Student: The target is a globin domain-containing protein from Mytilus: MLISSEKQKAVMTENGTHNGVSNGTTSEPSALSEQELEAINETWTLIWNDKKNNGIELFIKLFTHFPESQNFFKDFKGLPIEEVREHKKLRAHALSVMYALKSFIDNLDDEETLDALVRKNAQNHAERGVGEREVKMLLPAFLELLNEQLQEKTTDLHKSAWTKLFGVIALVAREEQNHLK

The starting minibinder is: NEFNEAEAEIVREILRVLRDMYDYWVDVVEEDDSAEVVEILKFLSNLIFIYETLLAALTGEDADDIRKYAPP

The two are predicted to dock like this:
Amino acid sequence: MLISSEKQKAVMTENGTHNGVSNGTTSEPSALSEQELEAINETWTLIWNDKKNNGIELFIKLFTHFPESQNFFKDFKGLPIEEVREHKKLRAHALSVMYALKSFIDNLDDEETLDALVRKNAQNHAERGVGEREVKMLLPAFLELLNEQLQEKTTDLHKSAWTKLFGVIALVAREEQNHLK
Amino acid sequence: NEFNEAEAEIVREILRVLRDMYDYWVDVVEEDDSAEVVEILKFLSNLIFIYETLLAALTGEDADDIRKYAPP
Repeated sequence: MLISSEKQKAVMTENGTHNGVSNGTTSEPSALSEQELEAINETWTLIWNDKKNNGIELFIKLFTHFPESQNFFKDFKGLPIEEVREHKKLRAHALSVMYALKSFIDNLDDEETLDALVRKNAQNHAERGVGEREVKMLLPAFLELLNEQLQEKTTDLHKSAWTKLFGVIALVAREEQNHLK
Repeated sequence: NEFNEAEAEIVREILRVLRDMYDYWVDVVEEDDSAEVVEILKFLSNLIFIYETLLAALTGEDADDIRKYAPP
């Protein structure tokens, strides 16, 4: 995943005893489980099928949840949200994000390639002043979009899987922000 | 600092061309949302960002006052 299995395992180990008292052999995995990978691929297929409209709605939800995020876009600053929704340049930004996510999801099974893709994206955003905070803002907007696409049938597994993926993206974003300091 | 002003004028002309190209491809992506078109838009956006950064350095202006097409 975005965080190597070694990194995730090290963090869990340093954080002390992992559920040593277990009603089985459950331990916190440091990477996405097979079930979580399936949940991401299954739900991503639905979102990608209408990538332009879903990309637009992702941004509309982001701006609605976090109005300050709209100010990052000079073309949209101060515009009513319904004008932003119809704005041709929003479609360009929306598709850029959707293709970036597609590249990450297409490489969930290739840890080295995934890390490189996420890190390159994080570097470009860090140069523009965008990082961990903004990735964390995007997560609740994405989960709302996901829930709508699944007709309100999103499971805890779906939410957990996507939260883990965005968490890794956010961690890499923080690392690259700190690298510029 | 007359050489910075000459370089800034050149960079402003480059930015006008790049922004016109970006606007053209924004219209194209309306009808063609393929990876190729999106990569062209990303390429132009990155070039615009680079030249906007350079212009800010040459003029002493705030980069935020110069930027027009910077993505998040």

Where do they meet?

Tutor: The structures and outcomes here all come from computer prediction, not measurement. The site is largely helical and rich in positive charge. On the binder's first helix, Asp23, Asp27 and Glu30 pair with target Lys89, Lys88 and Arg91. Its second helix lies against target Leu95, Tyr99 and Arg128, and its tail reaches target Phe73 and Lys74.

Student: What does Ala35Leu/Asn46Asp/Leu47Lys do?

Tutor: Predicted binding is essentially unchanged. Leu35 keeps alanine's packing and backbone hydrogen bond with target Tyr99. Asp46 turns a hydrogen bond to target Arg128 into a salt bridge, and position 47 makes no lasting contact either way. The starting design remains the current lead.

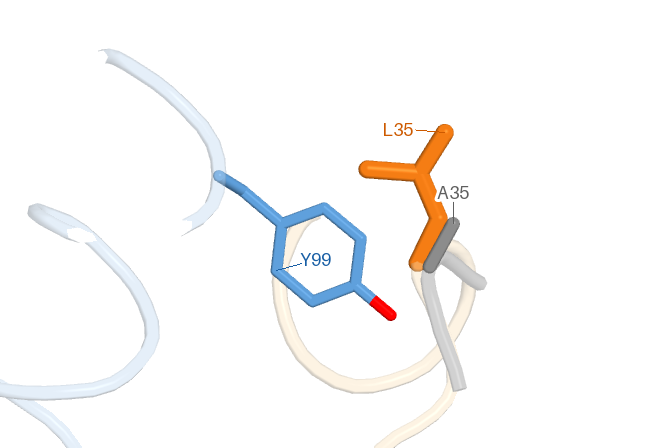
Ala35Leu beside target Tyr99, with the old side chain gray, the new one orange and target residues blue. These views use one predicted model apiece and draw its polar contacts as dashes; the text follows the consensus of the predictions, so the two can differ.

Student: And Asp33Thr/Val38Asp/Asn46Met?

Tutor: It is predicted to be severely damaging, with no reliable pose to inspect. In the current lead, Asp33 pairs with target Lys51, Val38 rests on target Leu95 and Tyr99, and Asn46 bonds to target Arg128. Putting a charge against that hydrophobic patch could be costly, but so could losing either polar contact.

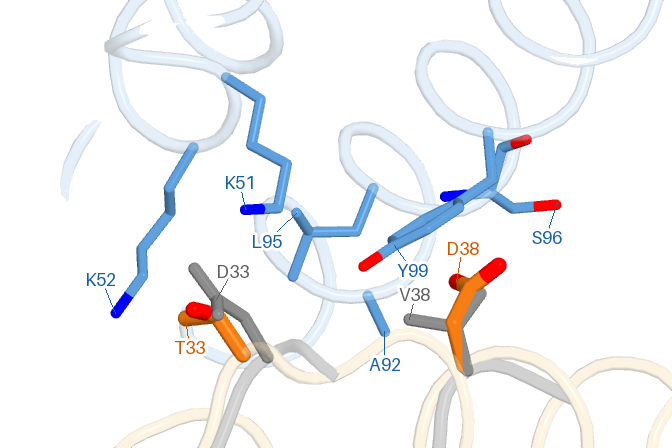
Asp33Thr/Val38Asp laid onto the earlier pose, near target Lys51, Leu95 and Tyr99.

Student: What about Asp64Pro/Tyr69Phe/Pro72Thr in the tail?

Tutor: That is expected to hurt, and the pose shifts. Pro64, lacking a backbone NH, loses the hydrogen bond to target Lys74. Phe69, lacking a hydroxyl, leaves target Lys89 for Phe72, Val130 and Glu134. Thr72 gives up proline's contacts with target Phe73 and His125. Any of these losses may contribute.

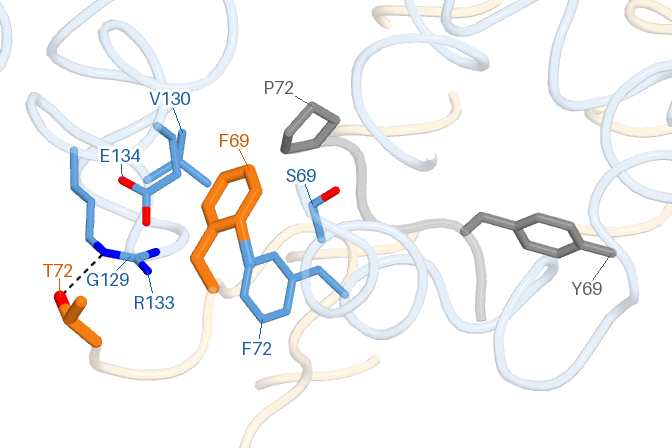
Tyr69Phe/Pro72Thr near target Phe72, Val130 and Glu134, with the old binder laid onto the new pose.

Student: And Pro72Tyr alone?

Tutor: It is predicted to be tolerated. Tyrosine leaves target Phe73, packs against Ser96 and His125, and moves its backbone hydrogen bond from His125 to His93. This looks like an even trade, and the current lead stays.

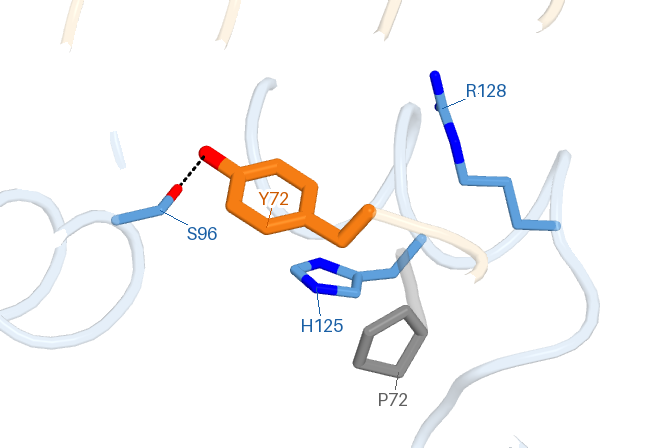
Pro72Tyr near target Ser96 and His125, with the old binder laid onto the new pose.

Student: How does Ala35Lys/Asn46Glu/Tyr69Arg fare?

Tutor: It is a poorer predicted binder. Lys35 keeps the contacts with target Tyr99, but Glu46 only grazes target Arg128, and Arg69 loses tyrosine's hold on target Lys89. Backbone bonds to target Lys52 and Lys74 also disappear. Opposite charges, as at position 46, evidently do not guarantee a salt bridge.

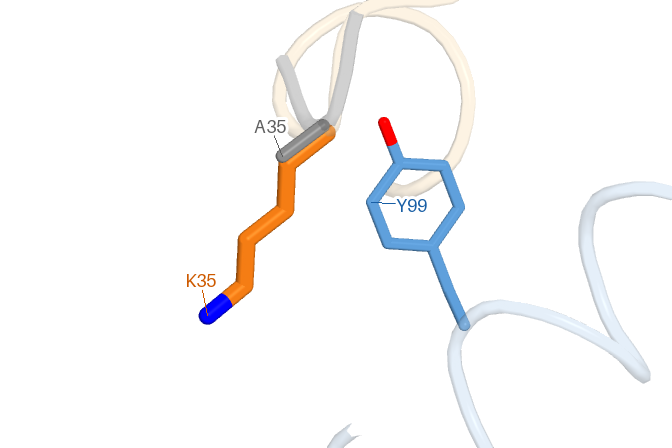
Ala35Lys beside target Tyr99.

Student: What happens with Glu30Lys/Ser34Asn/Tyr69Lys?

Tutor: Predicted binding is greatly reduced, and no dependable pose emerges. Glu30 had paired with target Arg91 and Tyr69 had bonded to target Lys89, while Ser34 only brushed target Tyr99. Repulsion between Lys30 and Arg91 is plausible, though this variant does not isolate it.

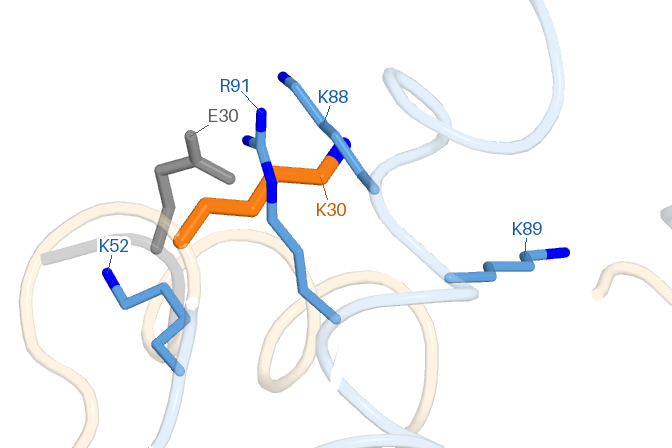
Glu30Lys laid onto the earlier pose, among target Lys52, Lys88, Lys89 and Arg91.

Student: And Arg67Gln/Tyr69Lys/Pro71Lys?

Tutor: Predicted binding is about the same, so the current lead stands. Gln67 loses a faint touch on target Lys74, and the lysines give up target Lys89 and Arg128 for glancing contacts elsewhere. Binder Tyr22 now packs against Lys89, perhaps compensating. Since Tyr69Lys is tolerated here, it probably does not explain the previous collapse alone.

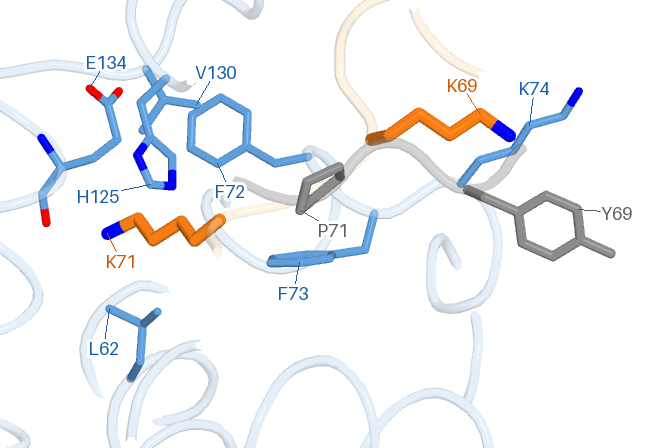
Tyr69Lys/Pro71Lys near target Phe72, Val130 and Glu134, with the old binder laid onto the new pose.

Student: What of Phe49His/Pro71Ala/Pro72Asn?

Tutor: It is expected to hurt badly, leaving no trustworthy pose. Phe49 had lain against target Glu127 and Arg128, Pro71 against Arg128, and Pro72 against Phe73. Each proline has been replaced in a tolerated variant, which casts suspicion on the smaller, more polar His49, but losing both prolines could also matter.

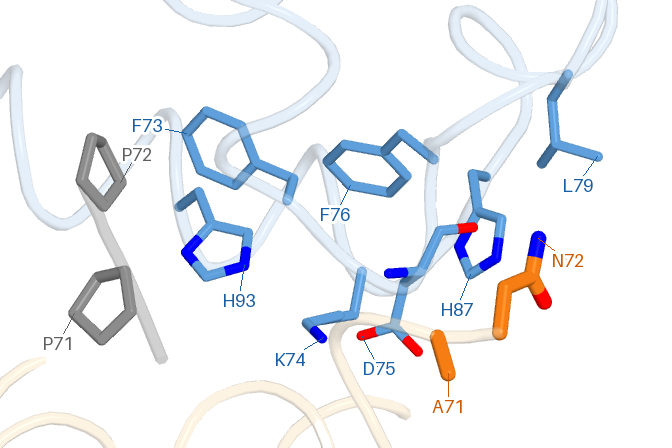
Pro71Ala/Pro72Asn laid onto the earlier pose, near target Phe73, Lys74 and His93.

Student: How about Ala35Leu/Lys42Arg/Ser45Asp?

Tutor: This variant is predicted to bind more tightly and becomes the current lead. Lys42 hardly reached target Ser96, whereas arginine, with more hydrogen bond donors, engages both its side chain and backbone. Asp45 turns a slight contact with target Arg128 into a salt bridge, and Leu35 stays on target Tyr99. The new bonds may explain the gain, though no swap is isolated. Meanwhile, binder Asp64 lets go of target Lys74, and binder Arg19 now sits near that like charge.

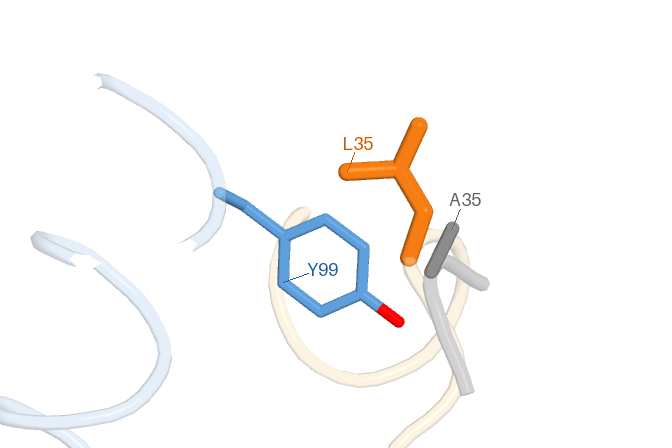
Ala35Leu against target Tyr99.

Student: From there, what does Arg67Trp do?

Tutor: It is predicted to be tolerated, without displacing the current lead. Arginine only skimmed target Lys74, and tryptophan finds no steady partner, so there seems little to lose or gain.

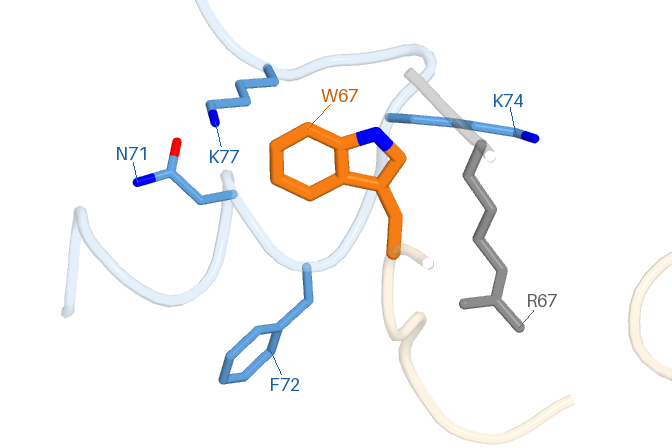
Arg67Trp near target Phe72 and Lys74, with the old binder laid onto the new pose.

Student: And Leu41Trp?

Tutor: It is predicted to bind more weakly. Leucine scarcely touched target Ala92, while tryptophan packs against Ala92, His93 and Ser96. However, binder Glu30 loses its backbone bond to target Lys52. The large ring may nudge the helices out of place, though the contacts do not settle the cause.

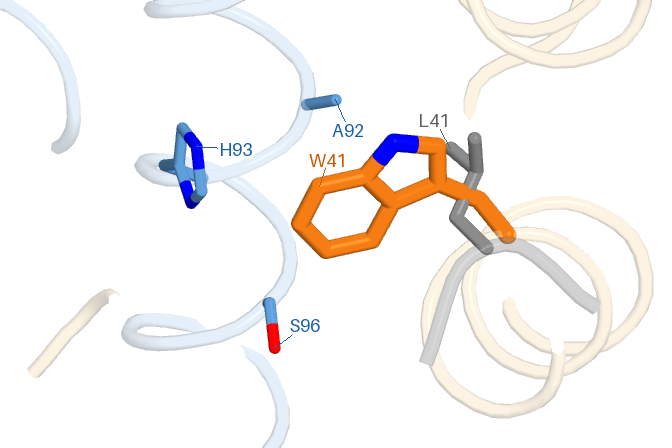
Leu41Trp beside target Ala92, His93 and Ser96.

Student: What about Val38Ala?

Tutor: That swap is predicted to be damaging. Alanine still touches target Leu95 and Tyr99 but loses valine's contact with Ser96. Binder Arg42 also loses both bonds to Ser96 and lies near the positive target Lys120. Valine's bulk probably fills this patch and helps seat the arginine.

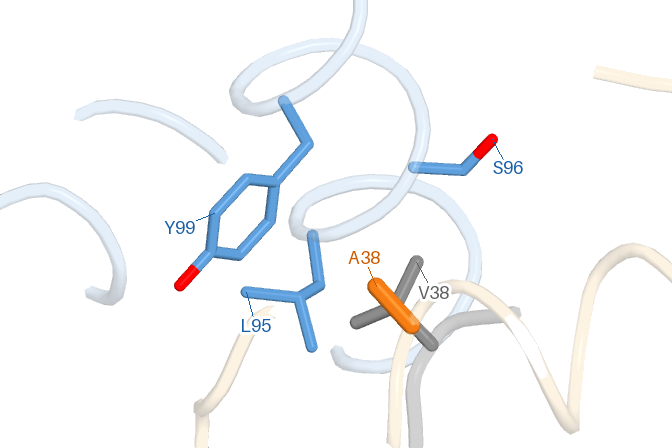
Val38Ala against target Leu95, Ser96 and Tyr99.

Student: And Arg42Tyr?

Tutor: Predicted binding is reduced. Tyrosine bonds to target Asn124 instead of Ser96, and the pose shifts. A rigid ring with one hydroxyl apparently cannot reproduce arginine's grip.

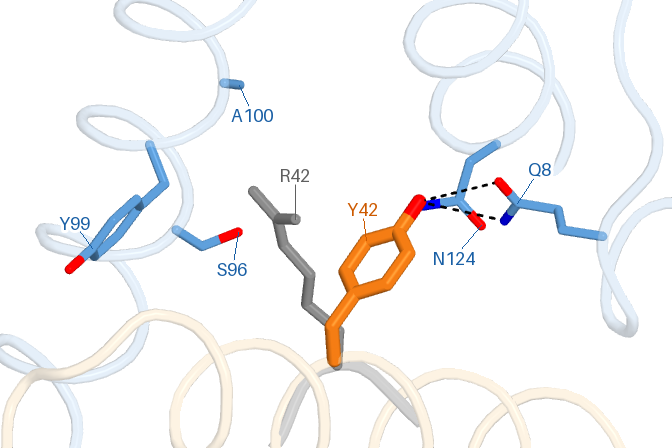
Arg42Tyr near target Ser96, Tyr99 and Asn124.

Student: What does Arg19Asn do?

Tutor: It is expected to help, and it joins the current lead. Asparagine makes no lasting contact, but it removes a positive charge near target Lys74. The backbones of binder Asp65 and Lys68 now bond to Lys74, and binder Tyr69 packs against target Phe72. Relieving repulsion probably lets the tail settle. The gain comes despite binder Asp45 losing its salt bridge to target Arg128.

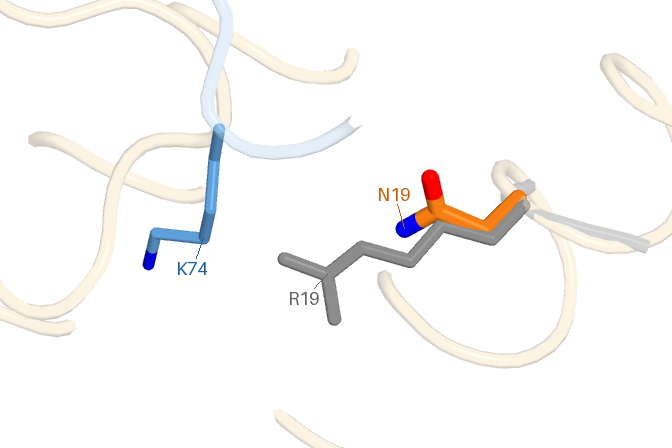
Arg19Asn near target Lys74.

Student: And Arg67Trp on this background?

Tutor: Now it gives a poorer predicted binder. In the current lead, Arg67 has a backbone bond to target Lys74. Tryptophan packs against target Phe72 and Phe73 instead, the pose shifts, and binder Asp65, Lys68 and Tyr69 lose hydrogen bonds. Salt bridges from binder Asp45 and Glu52 to target Arg128 and Lys74 do not make up for it. A swap tolerated in a loosely attached tail seems to disrupt a docked one.

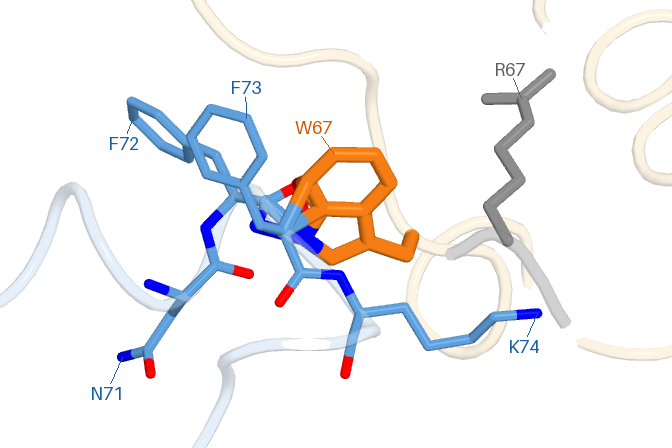
Arg67Trp near target Phe72, Phe73 and Lys74, with the old binder laid onto the new pose.

Student: What about Tyr22Asn/Val29Pro/Ala70Val?

Tutor: Predicted binding is sharply reduced, with no credible pose. Tyr22 had lightly touched target Lys89, Ala92 and His93, Val29 had packed against target Leu95, and Ala70 had shared a backbone bond with target Phe72. Proline may break the first helix, but the other swaps cannot be cleared.

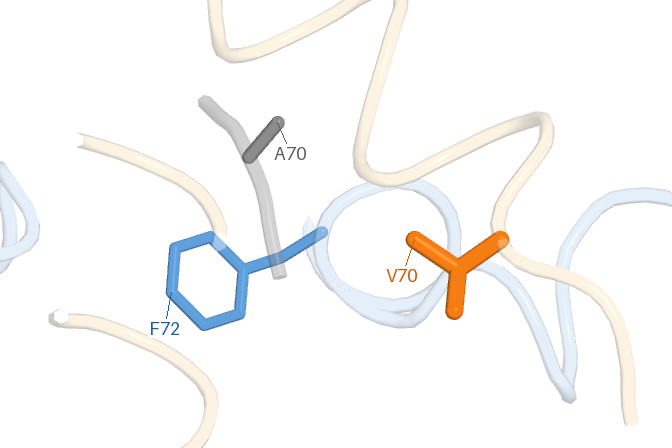
Ala70Val laid onto the earlier pose, beside target Phe72.

Student: Which design comes out best overall?

Tutor: The one carrying Arg19Asn/Ala35Leu/Lys42Arg/Ser45Asp, a far better predicted binder than the start, with a confidently modelled interface: NEFNEAEAEIVREILRVLNDMYDYWVDVVEEDDSLEVVEILRFLDNLIFIYETLLAALTGEDADDIRKYAPP

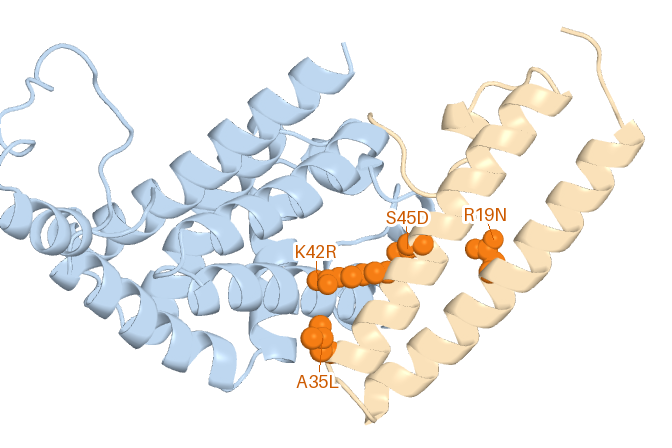
The final complex, with the target pale blue, the binder pale orange and side chains differing from the start as orange spheres.

Student: So what does this target want from a binder?

Tutor: The predictions favor acidic side chains at binder positions 23, 27, 30 and 33, facing target Lys89, Lys88, Arg91 and Lys51, although none is tested alone. They favor hydrophobic packing from Val26, Val29, Leu35 and especially Val38, the latter three against target Leu95 or Tyr99. Binder Arg42 suits target Ser96, while binder Asn46 and Phe49 supply a polar group and an aromatic face for target Arg128. A neutral residue at 19 is favored, apparently letting the tail's backbone bond to target Lys74 and Phe72, with binder Tyr69 against Phe72, Phe73 and His93.

They disfavor arginine at 19, shrinking Val38, tyrosine at 42, and tryptophan at 41 or, once the tail is docked, at 67. Less certainly, they argue against positive charge at 30, negative charge at 38 and proline within the first helix. Added contacts appear worthwhile only when the existing ones stay in place.